Client: The target is a SecDF P1 head subdomain-containing protein from Cypionkella sp., possibly a single domain of it. The site is a helix near its C-terminus, the loop that follows, and a neighbouring strand.

The target sequence is: MNFRALALITLLQPVCPVFAEGAPFLSFELGGQTLEMPPEAIASVTLRKDYSDLDALDVTLIAAWTQRMADFTQDPQGQMMAIKVCGKLVAEPALQSQILNGRFMLTGDYQTVHAARASLGNRTCLN

The starting binder, a nanobody, is: QVQLQESGGGLVQPGGSLRLSCAASGDIFSINLVGWYRQSPGKQRELVATIFDDGEAPHVYSVKGRFTISRENAKNAWYLQMNSLKPEDTGVYYCHANLRDLRKSWGQGTQVTVSS

Predicted structure:
């Protein structure tokens, strides 16, 4: 008699909330590495039109975070960089060059861009 | 340099409505956006409405569209219209402004109590 026990073994493990934190305010994933930033990292968020006349966010980091971003992006090689705001993926551009000045553009669908604007501009996550 | 004063709080029955006001004085042209925060007993402040200087007021899902922020430029005032109020909406409501130079300004808060 052969039983294949499929893995439902996680049903009996309570998720301990001792380290339960909300999603990072702002995070970047590139080449298997992750950089997380607190709300205080945001210097400005400006709604603009991109070249294709679509909404985009022009985001500038405070000087203290500019070097961290430059180091994180020092060898991008066209890899996709996932950008999440409050745990939600906003953009995943192919990164062709290092981000040296702490400034980047976020593009995406209307709802995603404007939800990100609300959180980044207020420097807090909307629930 | 920017001073904010809330008003309009009070006691209201469940299902009722209330309109809060936030009056600004000082360097009002430095305001980038205004937000309304609430602090429920035993909880941290949470953003419940915001409006940018271009007039966009993004939807805030935690209040399920029951709260609407607006501004009246002639009076340098912002309003929070709260409809279909529930006991869990009880708390202190703060007007908050982010300034273009990264500074923040807070009002003193106004109490809202939703109870039979």
């Amino acid at each position: 008699m052969n039983f294949r026990a499929l893995a439902l073994i996680t049903l009996l493990q309570p998720v301990c909330p001792v380290f339960a934190e909300g999603a990072p305010f702002l995070s970047f994933e590139l080449g298997g590495q992750t950089l997380e930033m607190p709300p205080e990292a945001i210097a400005s968020v400006t709604l603009r039109k991109d070249y294709s006349d679509l909404d985009a966010l022009d985001v500038t980091l405070i000087a203290a975070w500019t070097q961290r971003m430059a180091d994180f992006t020092q060898d991008p090689q066209g890899q996709m960089m996932a950008i999440k705001v409050c745990g939600k993926l906003v953009a995943e551009p192919a990164l062709q060059s290092q981000i040296l000045n702490g400034r980047f553009m976020l593009t995406g669908d209307y709802q995603t861009v404007h939800a990100a604007r609300a959180s980044l501009g207020n420097r807090t996550c909307l629930n | 340099q920017v001073q904010l004063q809330e008003s309009g709080g009070g006691l209201v029955q469940p299902g009722g409505s209330l309109r809060l006001s936030c009056a600004a004085s000082g360097d009002i042209f430095s305001i980038n956006l205004v937000g309304w925060y609430r602090q429920s007993p035993g909880k941290q402040r949470e953003l419940v409405a915001t409006i940018f200087d271009d007039g966009e007021a993004p939807h805030v899902y935690s209040v399920k569209g029951r709260f609407t922020i607006s501004r009246e430029n002639a009076k340098n005032a912002w309003y929070l219209q709260m409809n279909s109020l529930k006991p869990e909406d009880t708390g202190v409501y703060y007007c908050h402004a982010n300034l273009r130079d990264l500074r923040k300004s807070w009002g003193q808060g106004t109490q809202v109590t939703v109870s039979s």

Consultant: Every structure and binding outcome here is computed rather than measured. Numbering is sequential along each chain and follows no antibody scheme.

At the start, the binder's CDR2 loop lies along the target helix, meeting His114, Arg117, Ala118 and Asn122. CDR1 sits at the helix's end, CDR3 reaches target Ala43, Gly121 and Arg123, and the framework meets the target's tail. Each variant is built on the best design so far, the template, and compared with it.

Client: With Leu33Phe, Phe52Ile and Asp54Arg, does the binder become less sticky toward the target?

Consultant: Yes, it is predicted to be far less sticky. In the template, binder Leu33 rests against target Gly121 and Asn122, Phe52 covers target Arg117 and Ala118, and Asp54 forms a salt bridge with that arginine. The variant has no reliable bound arrangement. Putting a positive charge beside Arg117 plausibly causes repulsion, but the three substitutions cannot be separated.

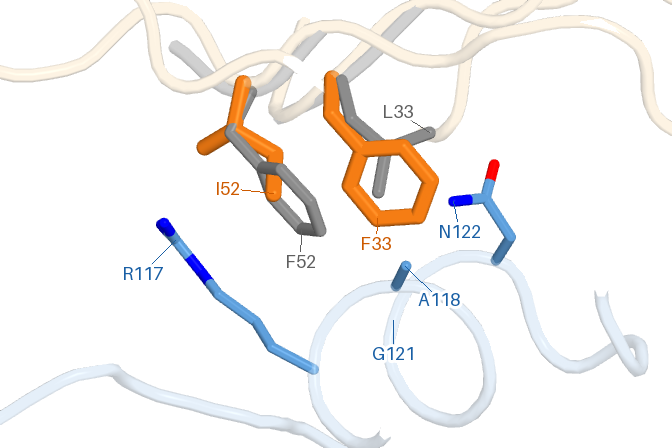
Phe52Ile and Leu33Phe are overlaid on the template's pose near target Arg117, Ala118, Gly121 and Asn122, with old side chains gray, new ones orange and target residues blue. These views use one predicted model apiece and draw its polar contacts as dashes; the text counts only contacts that most of the models share.

Client: Is Phe52Asp expected to bind less well than the template?

Consultant: Yes, much weaker binding is predicted. The CDR2 ring lies against target Arg117 and Ala118, and with aspartate the binder cannot be placed with confidence. Although aspartate could pair with arginine, this spot seems to need a broad nonpolar face.

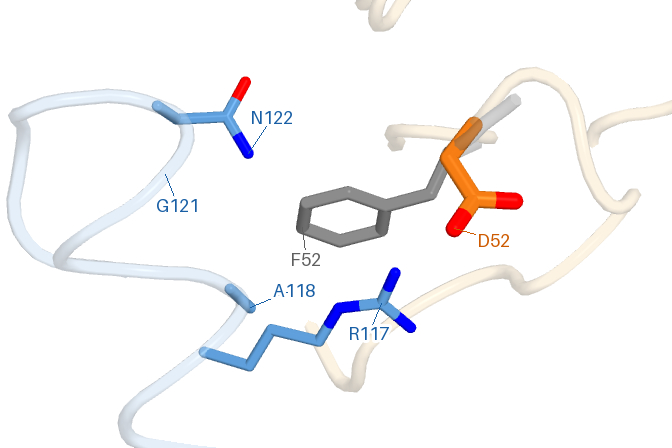
Phe52Asp is overlaid on the template's pose beside target Arg117 and Ala118.

Client: Judge the variant with Asp54Tyr, Leu102Phe and Lys104Glu: does binding drop?

Consultant: Yes, predicted binding drops steeply. Binder Asp54 pairs with target Arg117, while in CDR3, Leu102 touches target Ala43 and makes a backbone hydrogen bond to target Arg123. Binder Lys104 lies near that same Arg123, so glutamate might relieve repulsion. Yet no credible complex emerges, and the lost salt bridge or the bulkier ring at 102 may outweigh any relief.

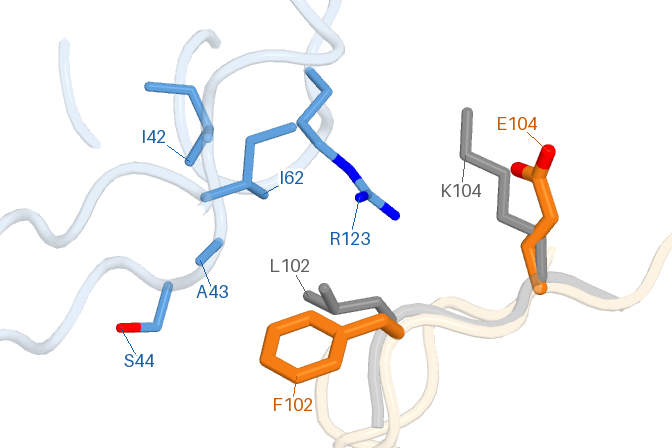
Leu102Phe and Lys104Glu are overlaid on the template's pose near target Ala43 and Arg123.

Client: True or false: the Phe52Met variant is predicted to bind less tightly than the template.

Consultant: True, it is modelled as binding far less tightly. Methionine keeps the position hydrophobic, but no dependable contacts replace those with target Arg117 and Ala118. Greasiness alone appears insufficient, and the ring's flat, rigid shape probably matters.

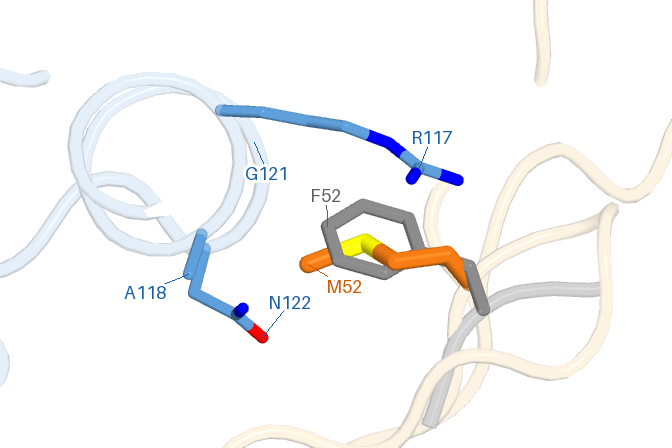
Phe52Met is shown with target Arg117, Ala118, Gly121 and Asn122.

Client: Would Phe52Tyr, Asp54Glu and Lys104Tyr tighten or loosen the grip?

Consultant: Loosen it greatly, by prediction. The ring against target Arg117 and Ala118 gains a hydroxyl, the acid paired with Arg117 grows longer, and the binder's positive charge near target Arg123 disappears. The first two look conservative, but the variant's placement is uncertain. CDR2 may need an exact fit, though tyrosine at 104 could also be responsible.

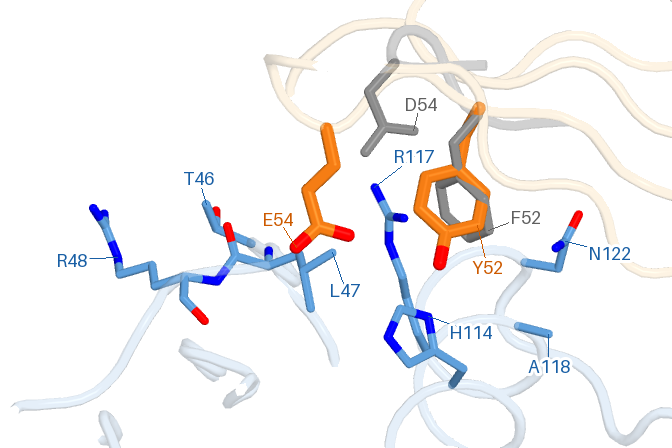
Phe52Tyr and Asp54Glu are overlaid on the template's pose near target His114, Arg117 and Ala118.

Client: Does combining Leu33Gln, Thr50His and Asn98Val strengthen binding?

Consultant: No, computed binding gets much weaker. All three template residues gather at the helix's end: Leu33 touches target Gly121 and Asn122, Thr50 hydrogen-bonds to that asparagine, and Asn98 bonds to the glycine's backbone. The variant gives no trustworthy pose. Valine's side chain cannot make a hydrogen bond and histidine may be too large, but neither is singled out.

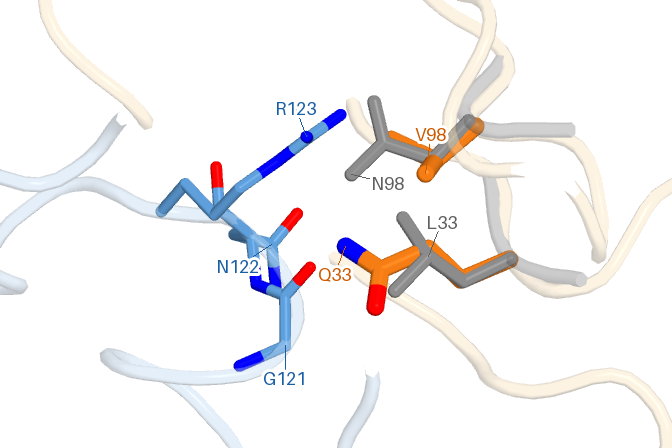
Leu33Gln and Asn98Val are overlaid on the template's pose near target Gly121, Asn122 and Arg123.

Client: With Asn98Trp, does the binder become less sticky?

Consultant: No, it is predicted to become stickier. This CDR3 position trades its hydrogen bond to the backbone of target Gly121 for packing against target Arg123. A broad indole ring suits arginine's long side chain, which may explain the gain.

Elsewhere, binder His59 and Tyr61 gain backbone hydrogen bonds to target Asn127, while binder Tyr37 leaves target Thr124 and Leu102 loses its bond to Arg123. Asn98Trp joins the template.

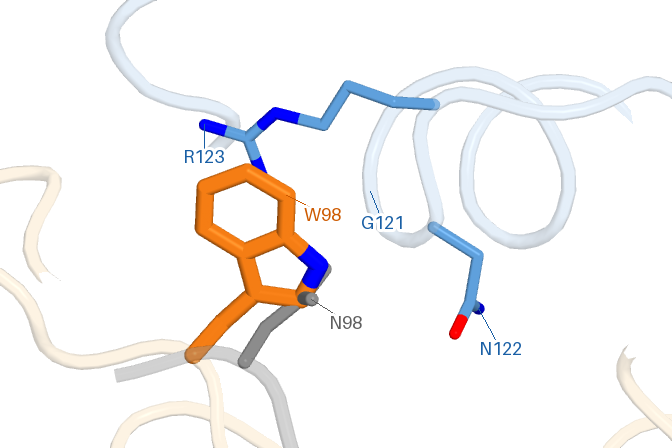
Asn98Trp is shown with target Gly121, Asn122 and Arg123.

Client: Is Asp54Tyr alone expected to bind less well than this template?

Consultant: Yes, far weaker binding is expected. A neutral ring cannot keep the aspartate's salt bridge to target Arg117, and no convincing complex remains. This time the substitution stands alone, suggesting that the site needs the charge, the small size or both.

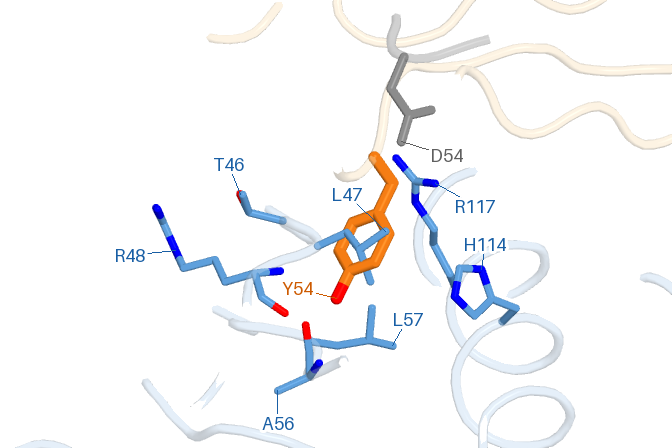
Asp54Tyr is overlaid on the template's pose near target Leu47, His114 and Arg117.

Client: Judge the Thr50Glu variant: does binding drop?

Consultant: Yes, modelled binding drops sharply. Thr50 in CDR2 both nestles against target Asn122 and hydrogen-bonds to it, whereas the glutamate variant has no clear placement. A longer, charged side chain probably fits poorly here and is costly to shield from water.

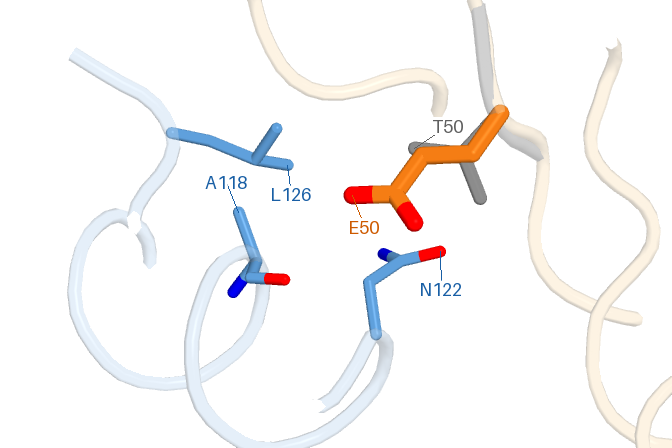
Thr50Glu is overlaid on the template's pose near target Ala118, Asn122 and Leu126.

Client: True or false: the Leu33Asn variant is expected to bind less tightly than the template.

Consultant: False, it is predicted to bind more tightly. In the template, this CDR1 leucine only leans on target Gly121. Asparagine hydrogen-bonds to that glycine's backbone and to target Asn122, so a small amide seems to suit the polar groups at the helix's end.

Binder Glu46 also takes over from His59 in bonding to target Asn127, while binder Leu47 and Thr50 lose packing against target Leu126 and Asn122, respectively. Leu33Asn is carried forward.

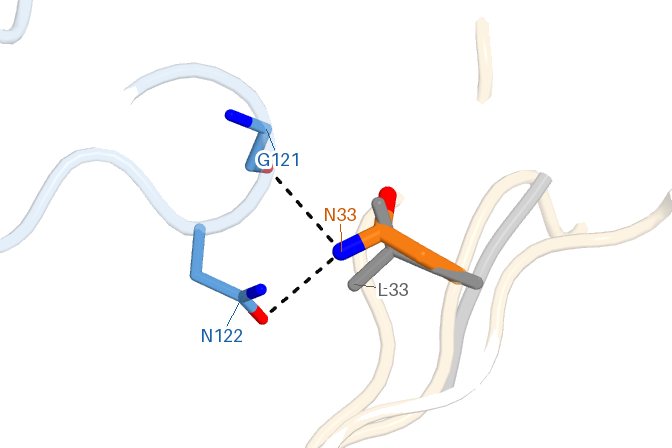
Leu33Asn is shown with target Gly121 and Asn122.

Client: Would Phe29Ser, Pro58His and Leu102Val tighten or loosen the grip?

Consultant: Tighten it, according to the prediction. Binder Val102 keeps leucine's contact with target Ala43 and adds a hydrogen bond between their backbones, perhaps because a shorter side chain lets the chains approach. Binder His58 keeps proline's contact with target Ala118 and also reaches target His114. Position 29 in CDR1 makes no consistent contact either way.

Binder Leu47 and Thr50 recover their packing, and Asp101 gains a backbone hydrogen bond to target Arg123. Bonds from binder Glu46 to target Asn127 and from Trp98 to the backbone of target Asn122 are lost. All three substitutions enter the template, with the credit undivided.

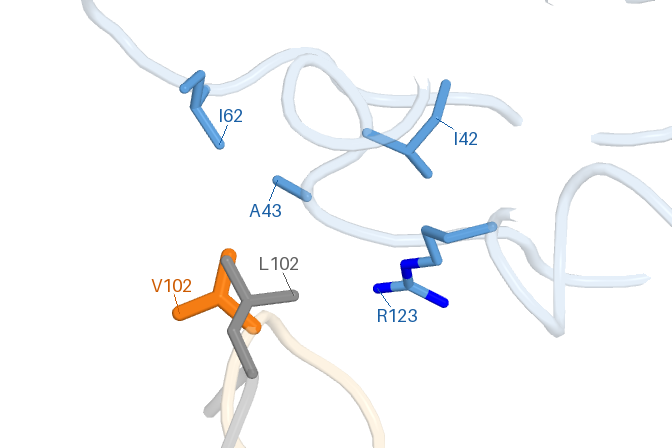
Leu102Val is shown with target Ile42, Ala43, Ile62 and Arg123.

Client: Does combining Asn32Val, Glu56Gln and Trp98Asp strengthen binding?

Consultant: No, predicted binding gets far weaker. Binder Asn32 only grazes target Val45, but Glu56 hydrogen-bonds to target His114 and pairs with Arg117, and Trp98 covers target Asn122 and Arg123. The variant lacks a reliable pose. Losing the charge at 56 and losing the ring at 98 are both plausible causes.

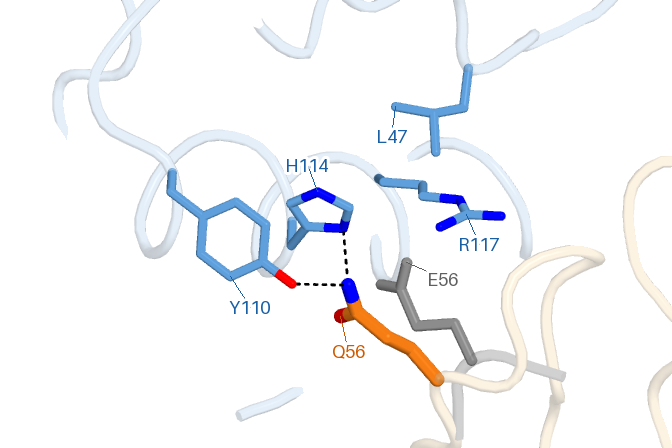
Glu56Gln is shown with target Leu47, Tyr110, His114 and Arg117.

Client: With Arg100Tyr, does the binder become less sticky?

Consultant: No, it is computed to be about equally sticky. Arginine and tyrosine alike merely brush target Ser44, so this CDR3 side chain probably contributes little. The template keeps Arg100.

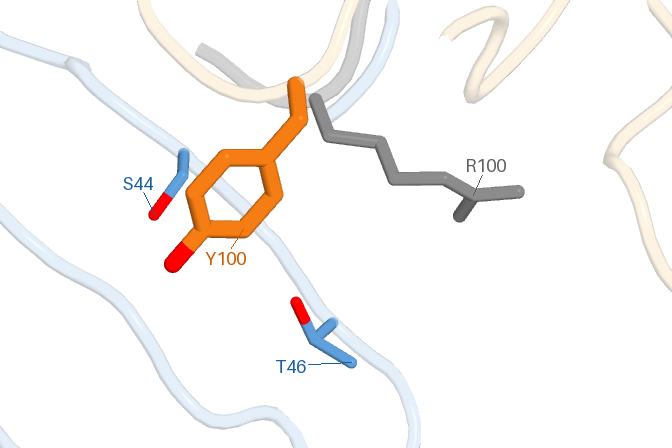
Arg100Tyr is shown with target Ser44 and Thr46.

Client: Is weaker binding expected with Asn32Ser, Asn33Thr and Phe52His?

Consultant: Yes, much weaker binding is predicted. Binder Asn32 is peripheral, but Asn33 bonds to target Gly121 and Asn122, and Phe52 now spans target Arg117, Ala118 and Gly121. The variant cannot be positioned with confidence. Threonine may not reach the same partners, and histidine offers a smaller, more polar ring, though their shares are unknown.

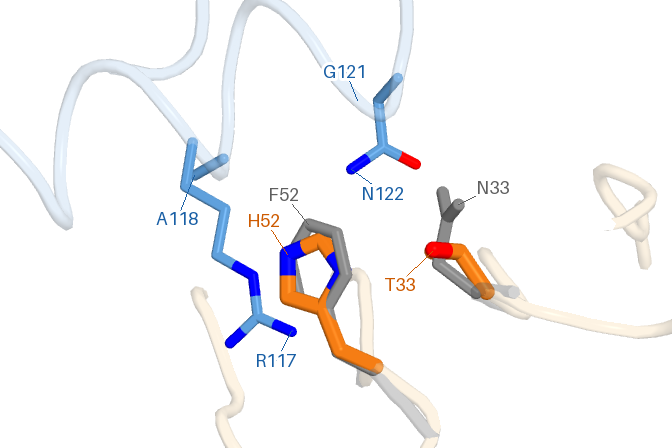
Phe52His and Asn33Thr are overlaid on the template's pose near target Arg117, Ala118, Gly121 and Asn122.

Client: Judge the variant with Asp54Tyr, Trp98Met and Asp101Leu: does binding drop?

Consultant: Yes, it is predicted to drop a long way. The template uses Asp54 to pair with target Arg117, Trp98 to cover target Asn122 and Arg123, and Asp101 for a backbone bond to Arg123. No dependable interface replaces these. Asp54Tyr is damaging alone in an earlier template and could suffice, so little can be concluded about the other two.

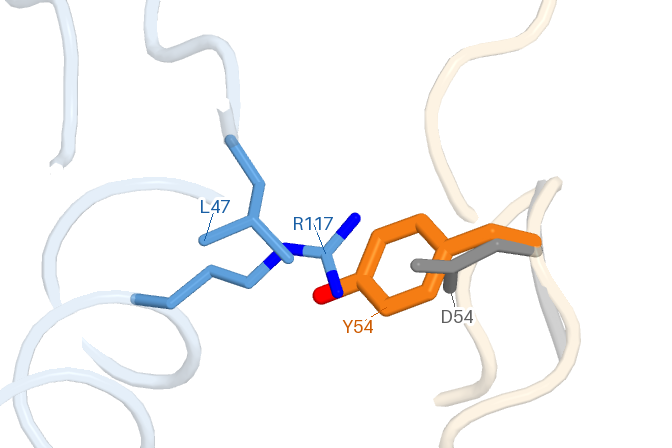
Asp54Tyr is overlaid on the template's pose beside target Leu47 and Arg117.

Client: True or false: the His58Phe variant is predicted to bind less tightly than the template.

Consultant: True, it is modelled as binding less tightly. Both rings touch target His114 and Ala118, so the local contacts do not explain the loss. Binder Glu56 stops packing against target Arg117, as does Trp98 against target Asn122, which may reflect a shift in how the binder sits. His58 stays.

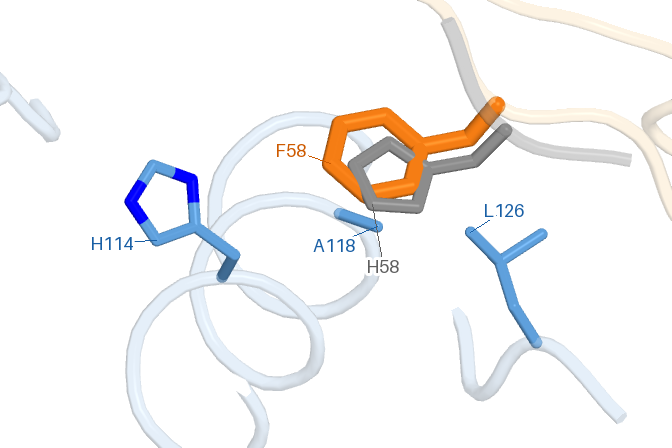
His58Phe is shown with target His114, Ala118 and Leu126.

Client: Which design comes out best overall?

Consultant: The one carrying Phe29Ser, Leu33Asn, Pro58His, Asn98Trp and Leu102Val. It has a confidently modelled interface and is predicted to bind far better than the starting nanobody.

Its sequence is: QVQLQESGGGLVQPGGSLRLSCAASGDISSINNVGWYRQSPGKQRELVATIFDDGEAHHVYSVKGRFTISRENAKNAWYLQMNSLKPEDTGVYYCHAWLRDVRKSWGQGTQVTVSS

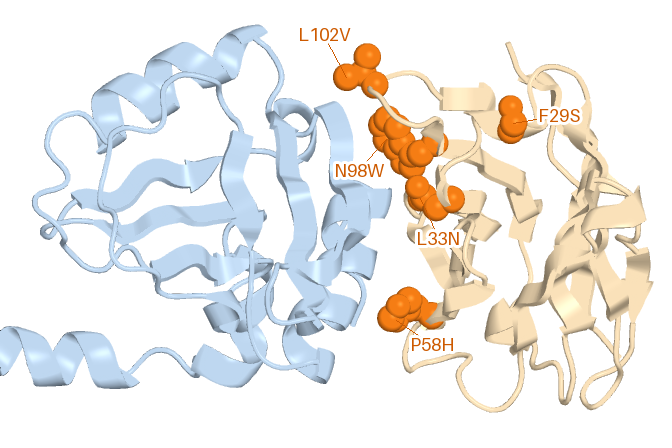
The final complex shows the target in pale blue and the binder in pale orange, with side chains that differ from the start as orange spheres.

Client: What does this target want from a binder?

Consultant: The predictions favor acidic side chains around target Arg117, supplied by binder Asp53, Asp54 and Glu56, with Phe52 lying against the helix. At the helix's end, they favor small hydrogen-bonding residues, Asn33 and Thr50, facing target Asn122, and the broad ring of Trp98 against target Arg123. Binder His58 against target His114 and Ala118, and compact Val102 against target Ala43, are favored as part of a group. Hydrophobic framework Leu47 covers the target's tail.

They argue against aspartate or methionine at binder position 52, tyrosine at 54, glutamate at 50 and, less strongly, phenylalanine at 58. Every variant that alters Phe52 or Asp54 has far weaker predicted binding, even when the replacements look mild, so those two are best left as they are.